Researcher: The target is a PemK-like protein from Sphingomonadaceae: MKPASQAKPKSQQAASTGSSNDLPPRRGEVINYVYLFAAEQAGGRDEGVKERPVIVIAADGKGYIVLAVTTKGEINPSNTIKIPGDVGKAMGLPYPESSFVVVSEANSFDWMGFDVRARANGDYRFGMVTPGFFTKIVTEFLSRSGRSVNRR

The starting minibinder is: MDTKRQRKVLKKLLKMLKKIFPEDEVSVMYVKEGDFLIISLGDIQYFINKPNAKRLLNQLKADVKAGSKDRKLAKEMAKIADELLEAILES

Predicted structure:
């Protein structure tokens, strides 16, 4: 049975009180997030369809900017970058050999938002992007868009 | 994109944006990893590096012109944005 859309682990919040686990994610960290694609928003949605891995490309106190990870990058190859398998493994992705970063758009949010979701293991973190690949995806996002609007 | 000249012009730009949009959050951040600036104005972020600087600063100027109630201040902001572009291209 799926939990409600707002469910979050109580023990994780209690364990993080007054410790380094209270620290928000850093640039390059991969987290579990209910991402809203521009096409979904244009179709009338104000919430993402499902949780997925996303990459933090900027973090500014409470403000976060994330790029989506998808397995369907071959549908829109001009909007995505294939994640090399070794990088996908370092990122902790469920499908490290078959994943892509969407570089044509971003979501932004304030930390502790409703869209960050715990994974089955109780943690909302997957892993880290390698520095070289991080630079590549940021460069592509900057060349293609360079502008983000808060989706929430 | 983190020269002394650029930081001075960014400070001027930030002060002007806060004056035009006093109810909006306004900030500037330099991100060493990837060598770019983030200018935040309310709900909009502009990610600026040397290759996209002309395009993104023109977008900022257009957004400010559309949202500002003070035409004189919007023109002053546009001059500061042009000064920032010059500082970026010279570096």
């Amino acid at each position: 049975m799926k939990p409600a859309s707002q469910a979050k682990p109580k023990s994780q919040q209690a364990a993080s009180t007054g410790s380094s686990n209270d620290l928000p994610p850093r640039r390059g960290e991969v987290i579990n997030y209910v991402y809203l694609f521009a096409a979904e928003q244009a179709g009338g949605r104000d919430e993402g369809v499902k949780e997925r891995p996303v990459i933090v490309i900027a973090a500014d106190g409470k403000g976060y900017i994330v790029l989506a990870v998808t397995t369907k990058g071959e549908i829109n190859p001009s909007n995505t970058i294939k994640i090399p398998g070794d990088v996908g493994k370092a990122m902790g992705l469920p499908y490290p050999e078959s994943s892509f970063v969407v570089v044509s758009e971003a979501n932004s949010f304030d930390w502790m938002g409703f869209d960050v979701r715990a994974r089955a293991n109780g943690d909302y973190r997957f892993g880290m992007v390698t520095p070289g690949f991080f630079t590549k995806i940021v460069t592509e996002f900057l060349s293609r868009s360079g502008r983000s609007v808060n989706r929430r | 994109m983190d020269t002394k000249r650029q930081r001075k012009v960014l400070k001027k730009l930030l002060k002007m944006l806060k004056k035009i949009f006093p109810e909006d959050e306004v900030s500037v951040m330099y991100v060493k990893e990837g060598d770019f600036l983030i200018i935040s104005l309310g709900d909009i972020q502009y990610f600026i590096n040397k290759p996209n600087a002309k395009r993104l600063l023109n977008q900022l100027k257009a957004d400010v012109k559309a949202g500002s109630k003070d035409r004189k201040l919007a023109k002053e902001m546009a001059k500061i944005a042009d000064e920032l572009l010059e500082a970026i291209l010279e570096s």

Modeller: Every structure here, and every gain, loss or lack of change, is computed rather than measured.

Researcher: What does p.Asp43Val + p.Arg55Ile do to the binder?

Modeller: Predicted binding is reduced. Two charged residues, in a loop and the second helix, become hydrophobic. Neither the start nor the mutant has a reliable placement on the target, so contacts cannot explain the drop.

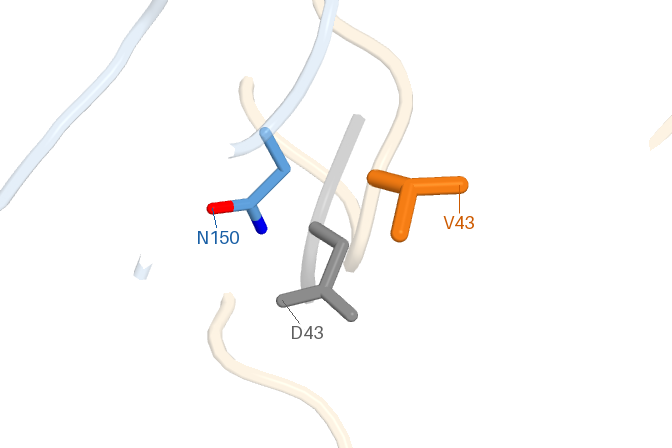
Binder swap p.Asp43Val is shown with the old side chain in gray, the new one in orange and target Asn150 in blue. Only one of the repeated predictions is pictured each time, with dashes for its possible hydrogen bonds; the text goes by what most predictions agree on, which may be fewer bonds.

Researcher: And p.Arg55Leu + p.Leu56Ser, both in that helix?

Modeller: This mutant is predicted to bind worse than the start. It loses a positive charge at 55 and a hydrophobic side chain at 56, but its position on the target is too uncertain to interpret.

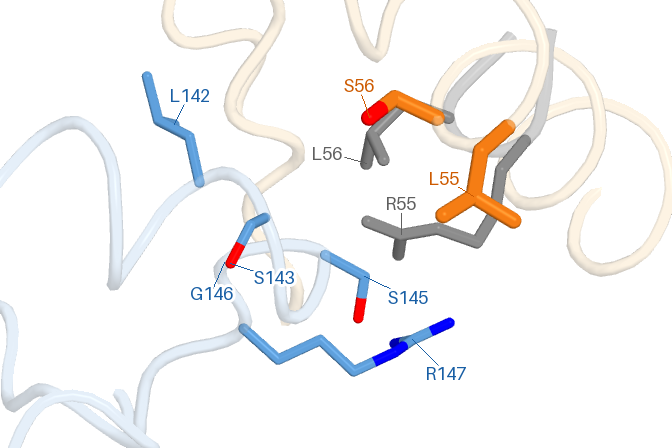
Binder swaps p.Arg55Leu + p.Leu56Ser are shown with target Leu142, Ser145 and Arg147.

Researcher: What about p.Phe36Tyr + p.Asp63Thr?

Modeller: It comes out behind in the prediction. The second strand gains a hydroxyl and the second helix loses a negative charge, again with no dependable contacts to read. The start remains the template.

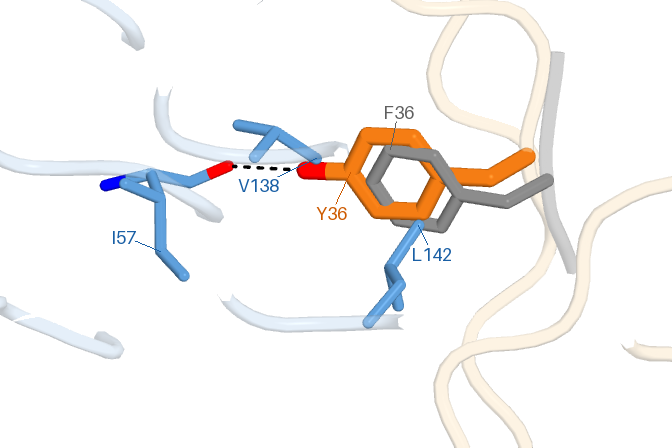
Binder swap p.Phe36Tyr appears with target Ile57, Val138 and Leu142.

Researcher: How does p.Gly34Pro + p.Ala66Lys fare?

Modeller: Predicted binding is greatly improved, and a credible complex emerges. Binder Pro34, in a loop, rests against Phe134 and Val138 on a target helix, while Lys66, in the binder's second helix, makes no consistent contact. Proline plausibly stiffens the loop and offers a nonpolar ring to that hydrophobic patch, though neither swap is tested alone. Both enter the template.

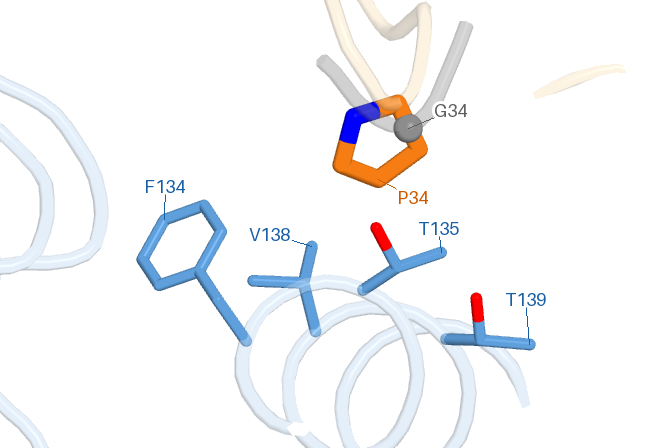
Binder swap p.Gly34Pro is shown with target Phe134, Thr135, Val138 and Thr139.

Researcher: What happens with p.Phe47Trp, in the third strand?

Modeller: It is predicted to bind much worse. Binder Phe47 lies against target Ile65, Phe141 and Gly146 through Ser148, with a hydrogen bond between its backbone and that of Gly146. Tryptophan keeps that bond, reaches target Ile57, Ala58 and Leu142, and hydrogen-bonds to Ser148. These extra contacts do not explain the loss; perhaps the larger ring fits awkwardly.

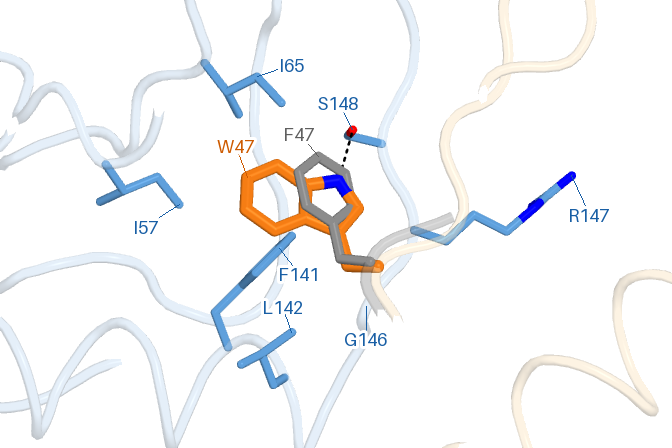
Binder swap p.Phe47Trp appears with target Ile57, Ile65, Phe141 and Ser148.

Researcher: And p.Ile44Glu + p.Asn52Trp?

Modeller: Predicted binding is sharply reduced. In the template, Ile44 on the third strand only grazes target Arg147, while Asn52 on the second helix hydrogen-bonds to the backbone of target Leu142. The mutant has no reliable placement. Either the new charge or the bulky ring replacing a small polar group could be responsible.

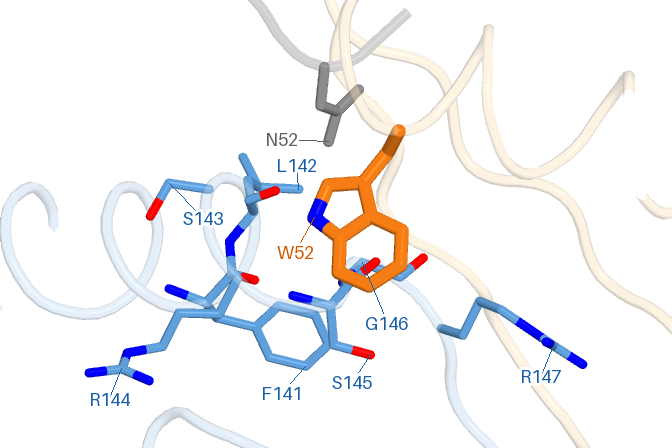
Binder swap p.Asn52Trp is laid onto the template's pose, with target Phe141 through Arg147.

Researcher: What about p.Ile44Trp + p.Asn52Phe at the same positions?

Modeller: It falls far behind the template in the prediction, also without a trustworthy complex. Phenylalanine's side chain cannot replace asparagine's hydrogen bond to target Leu142. That suggests a cause shared with the previous mutant, but position 44 changes in both.

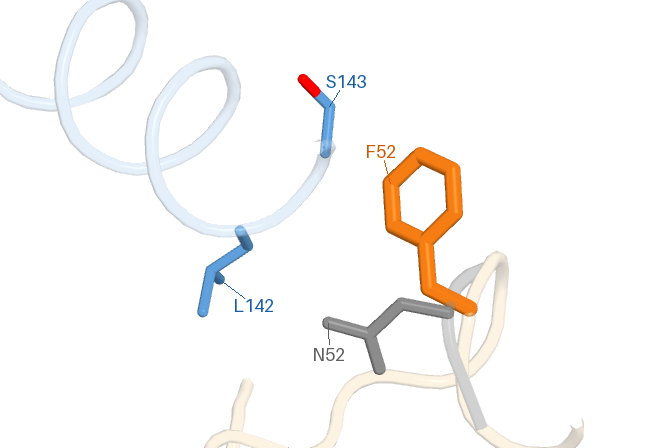
Binder swap p.Asn52Phe is shown with target Leu142 and Ser143.

Researcher: How does p.Phe47Thr + p.Leu56His compare?

Modeller: It is predicted to bind much worse, and its placement becomes uncertain. Small, polar threonine probably cannot cover target Ile65 and Phe141 as phenylalanine does. Binder Leu56 only brushes target Ser145 and Gly146, but its replacement may contribute too.

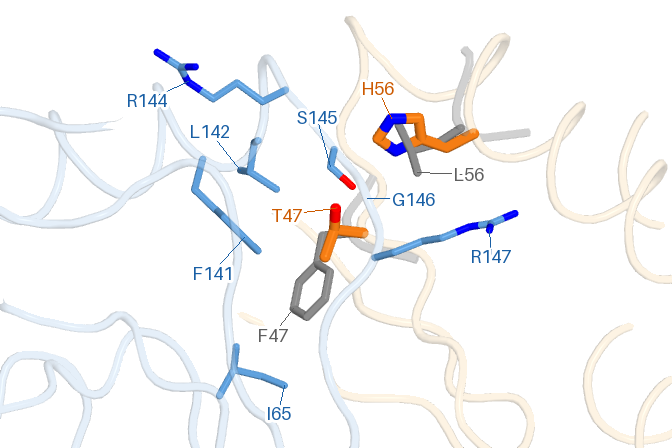
Binder swaps p.Phe47Thr + p.Leu56His appear with target Ile65, Phe141, Ser145 and Gly146.

Researcher: And p.Phe47Ala alone?

Modeller: Predicted binding is reduced. Alanine keeps the backbone hydrogen bond with target Gly146 but loses contact with target Ile65, Phe141, Arg147 and Ser148. Binder Ile38 now touches target Ile65, while binder Val31 leaves target Arg27. The backbone bond apparently needs support from a side chain long enough to reach the hydrophobic patch.

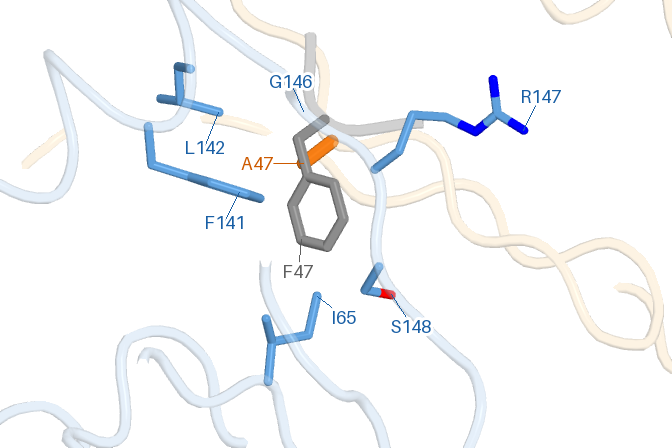
Binder swap p.Phe47Ala is shown with target Ile65, Phe141 and Gly146.

Researcher: What does p.Gln45Lys do, on the same strand?

Modeller: It comes out far ahead in the prediction and joins the template. Glutamine hydrogen-bonds to target Ser108, whereas lysine lies against both Ser108 and Ile65. Binder Val31 moves from target Arg27 to Ala58, binder Ile38 meets target Ile65, and binder Asp43 gains a backbone hydrogen bond to target Asn150. Binder Arg55 loses its bonds to the backbone of target Leu142 and Ser143. The gain may reflect this wider repacking, since lysine forms no salt bridge with the target.

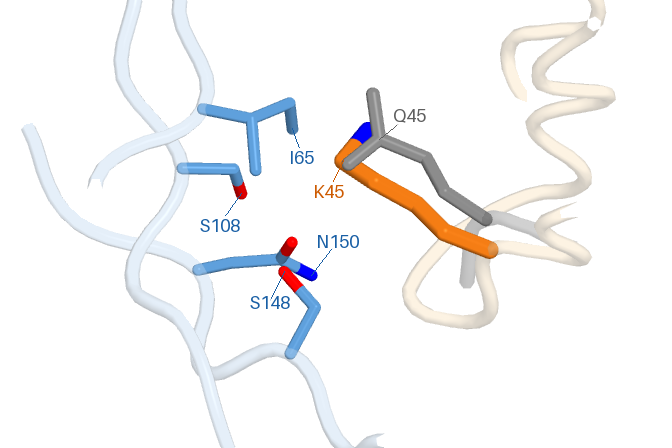
Binder swap p.Gln45Lys appears with target Ile65, Ser108, Ser148 and Asn150.

Researcher: And p.Asn52Arg + p.Arg55Lys?

Modeller: The pair is predicted to bind worse than the new template. Binder Arg52 keeps the bond to target Leu142, touches Ser143 and hydrogen-bonds to Ser145. Binder Lys55 loses the faint contact arginine makes with those same residues. The contacts give no clear reason for the decline.

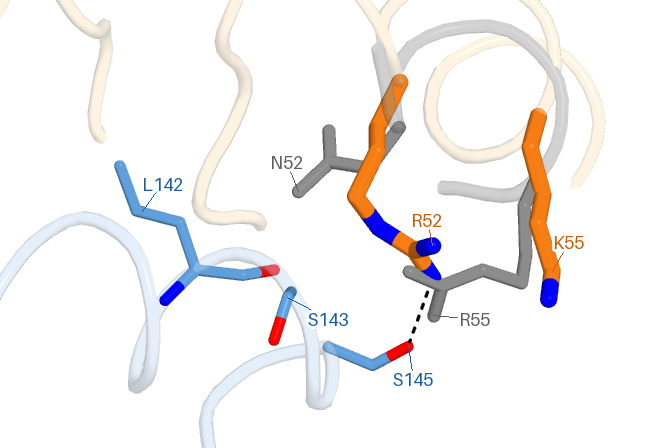
Binder swaps p.Asn52Arg + p.Arg55Lys are shown with target Leu142, Ser143 and Ser145.

Researcher: What comes of p.Glu33Gln + p.Phe36Leu?

Modeller: Predicted binding is greatly reduced, leaving no dependable complex. In the template, loop residue Glu33 makes a backbone hydrogen bond to target Arg27, and binder Phe36 covers target Val138 and Leu142. Glutamine could in principle keep a backbone bond, which casts suspicion on the lost ring, although the lost charge may also matter.

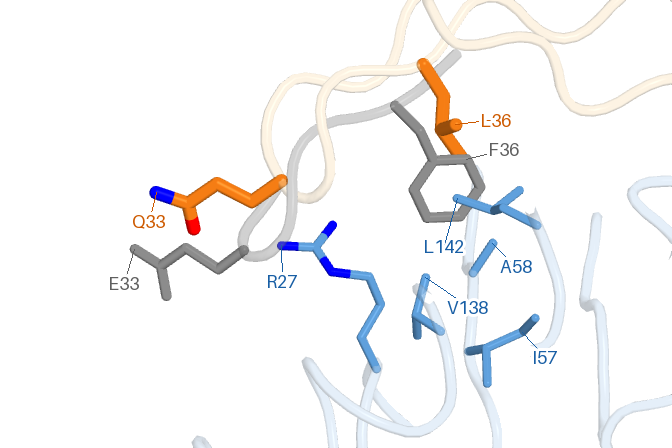
Binder swaps p.Glu33Gln + p.Phe36Leu appear with target Arg27, Val138 and Leu142.

Researcher: What about p.Phe36Ile by itself?

Modeller: This mutant is predicted to bind far worse and cannot be placed reliably. Hydrophobicity alone seems insufficient here: a shorter, branched side chain probably cannot span target Val138 and Leu142 like the flat ring.

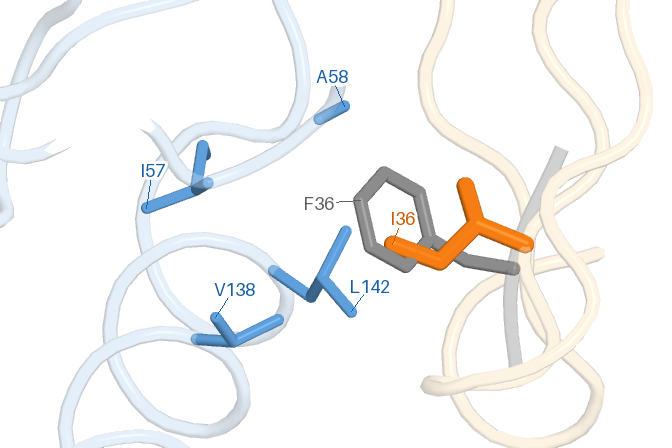
Binder swap p.Phe36Ile is shown with target Ile57, Ala58, Val138 and Leu142.

Researcher: How does p.Lys45Glu + p.Phe47Met fare?

Modeller: Predicted binding is improved, and both swaps enter the template. Binder Glu45 trades lysine's packing for hydrogen bonds to target Ser108 and Ser148, a backbone hydrogen bond to Arg147 and a salt bridge with Arg152. Binder Met47 retains contact with target Ile65 and Phe141, leaves Ser148, and regains contacts with Gly146 and Arg147 that the Lys45 template lacks, including the Gly146 backbone bond.

Elsewhere, binder Val31 returns to target Arg27 and binder Tyr46 meets target Arg147, while binder Met29 loses some packing. A carboxylate plausibly suits the serines and arginine, and flexible methionine the hydrophobic patch, but their contributions cannot be separated.

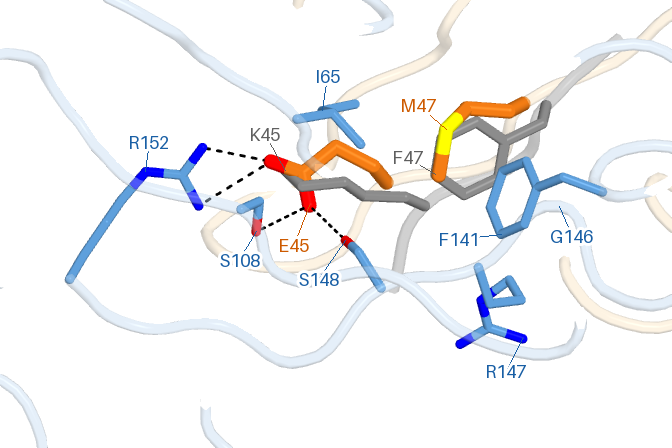
Binder swaps p.Lys45Glu + p.Phe47Met appear with target Ile65, Ser108, Phe141, Ser148 and Arg152.

Researcher: And p.Phe36Tyr on this template?

Modeller: It comes out behind in the prediction. Tyrosine still covers target Val138 and Leu142, but binder Val31 loses contact with target Arg27. The added hydroxyl may be poorly suited to that nonpolar surface, and the template keeps phenylalanine.

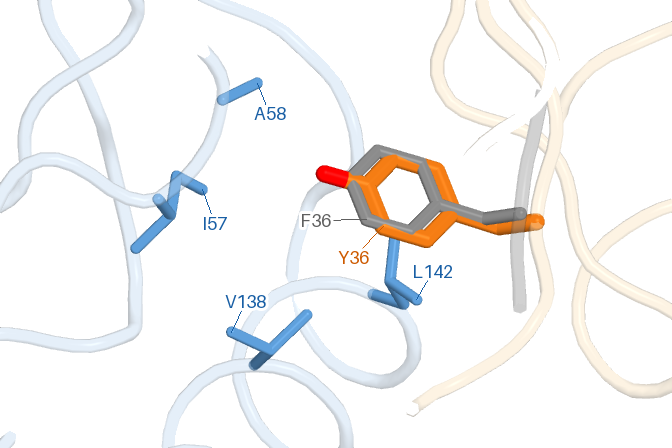
Binder swap p.Phe36Tyr is shown with target Ile57, Ala58, Val138 and Leu142.

Researcher: Which design is best overall?

Modeller: The one carrying p.Gly34Pro + p.Gln45Glu + p.Phe47Met + p.Ala66Lys, which is predicted to bind far better than the start, with a confidently modelled interface: MDTKRQRKVLKKLLKMLKKIFPEDEVSVMYVKEPDFLIISLGDIEYMINKPNAKRLLNQLKADVKKGSKDRKLAKEMAKIADELLEAILES

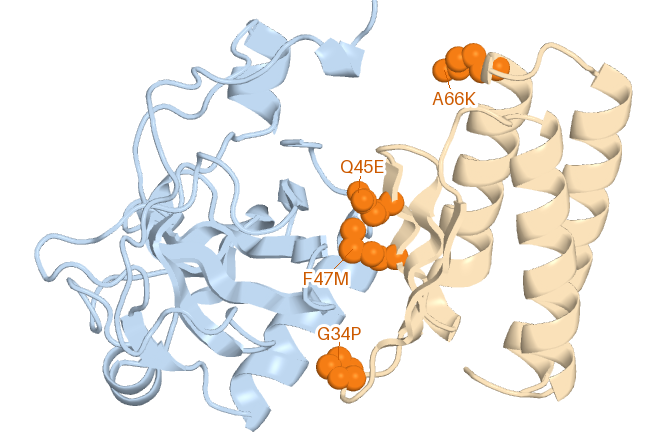
The whole complex shows the target in pale blue, the binder in pale orange and the side chains that differ from the start as orange spheres.

Researcher: What does this target want from a binder?

Modeller: The predictions favor nonpolar cover for the target helix bearing Phe134, Val138 and Leu142, supplied by binder Pro34 and Phe36. At binder position 47, they favor methionine or phenylalanine against target Ile65 and Phe141, with a backbone bond to target Gly146.

Polar contacts border this core in the best design. Binder Glu45, favored together with Met47, engages target Ser108, Ser148 and Arg152. Binder Asn52 and Arg55 bond to the target backbone around Leu142, and the binder backbone at 32 and 33 holds target Arg27. Binder Gln59 and Asp63 meet target Arg147, though none of these polar contacts is tested in isolation.

The predictions argue against isoleucine or tyrosine at binder position 36 and alanine or tryptophan at 47. Large residues at 52 also look unfavorable, although that evidence comes only from paired swaps.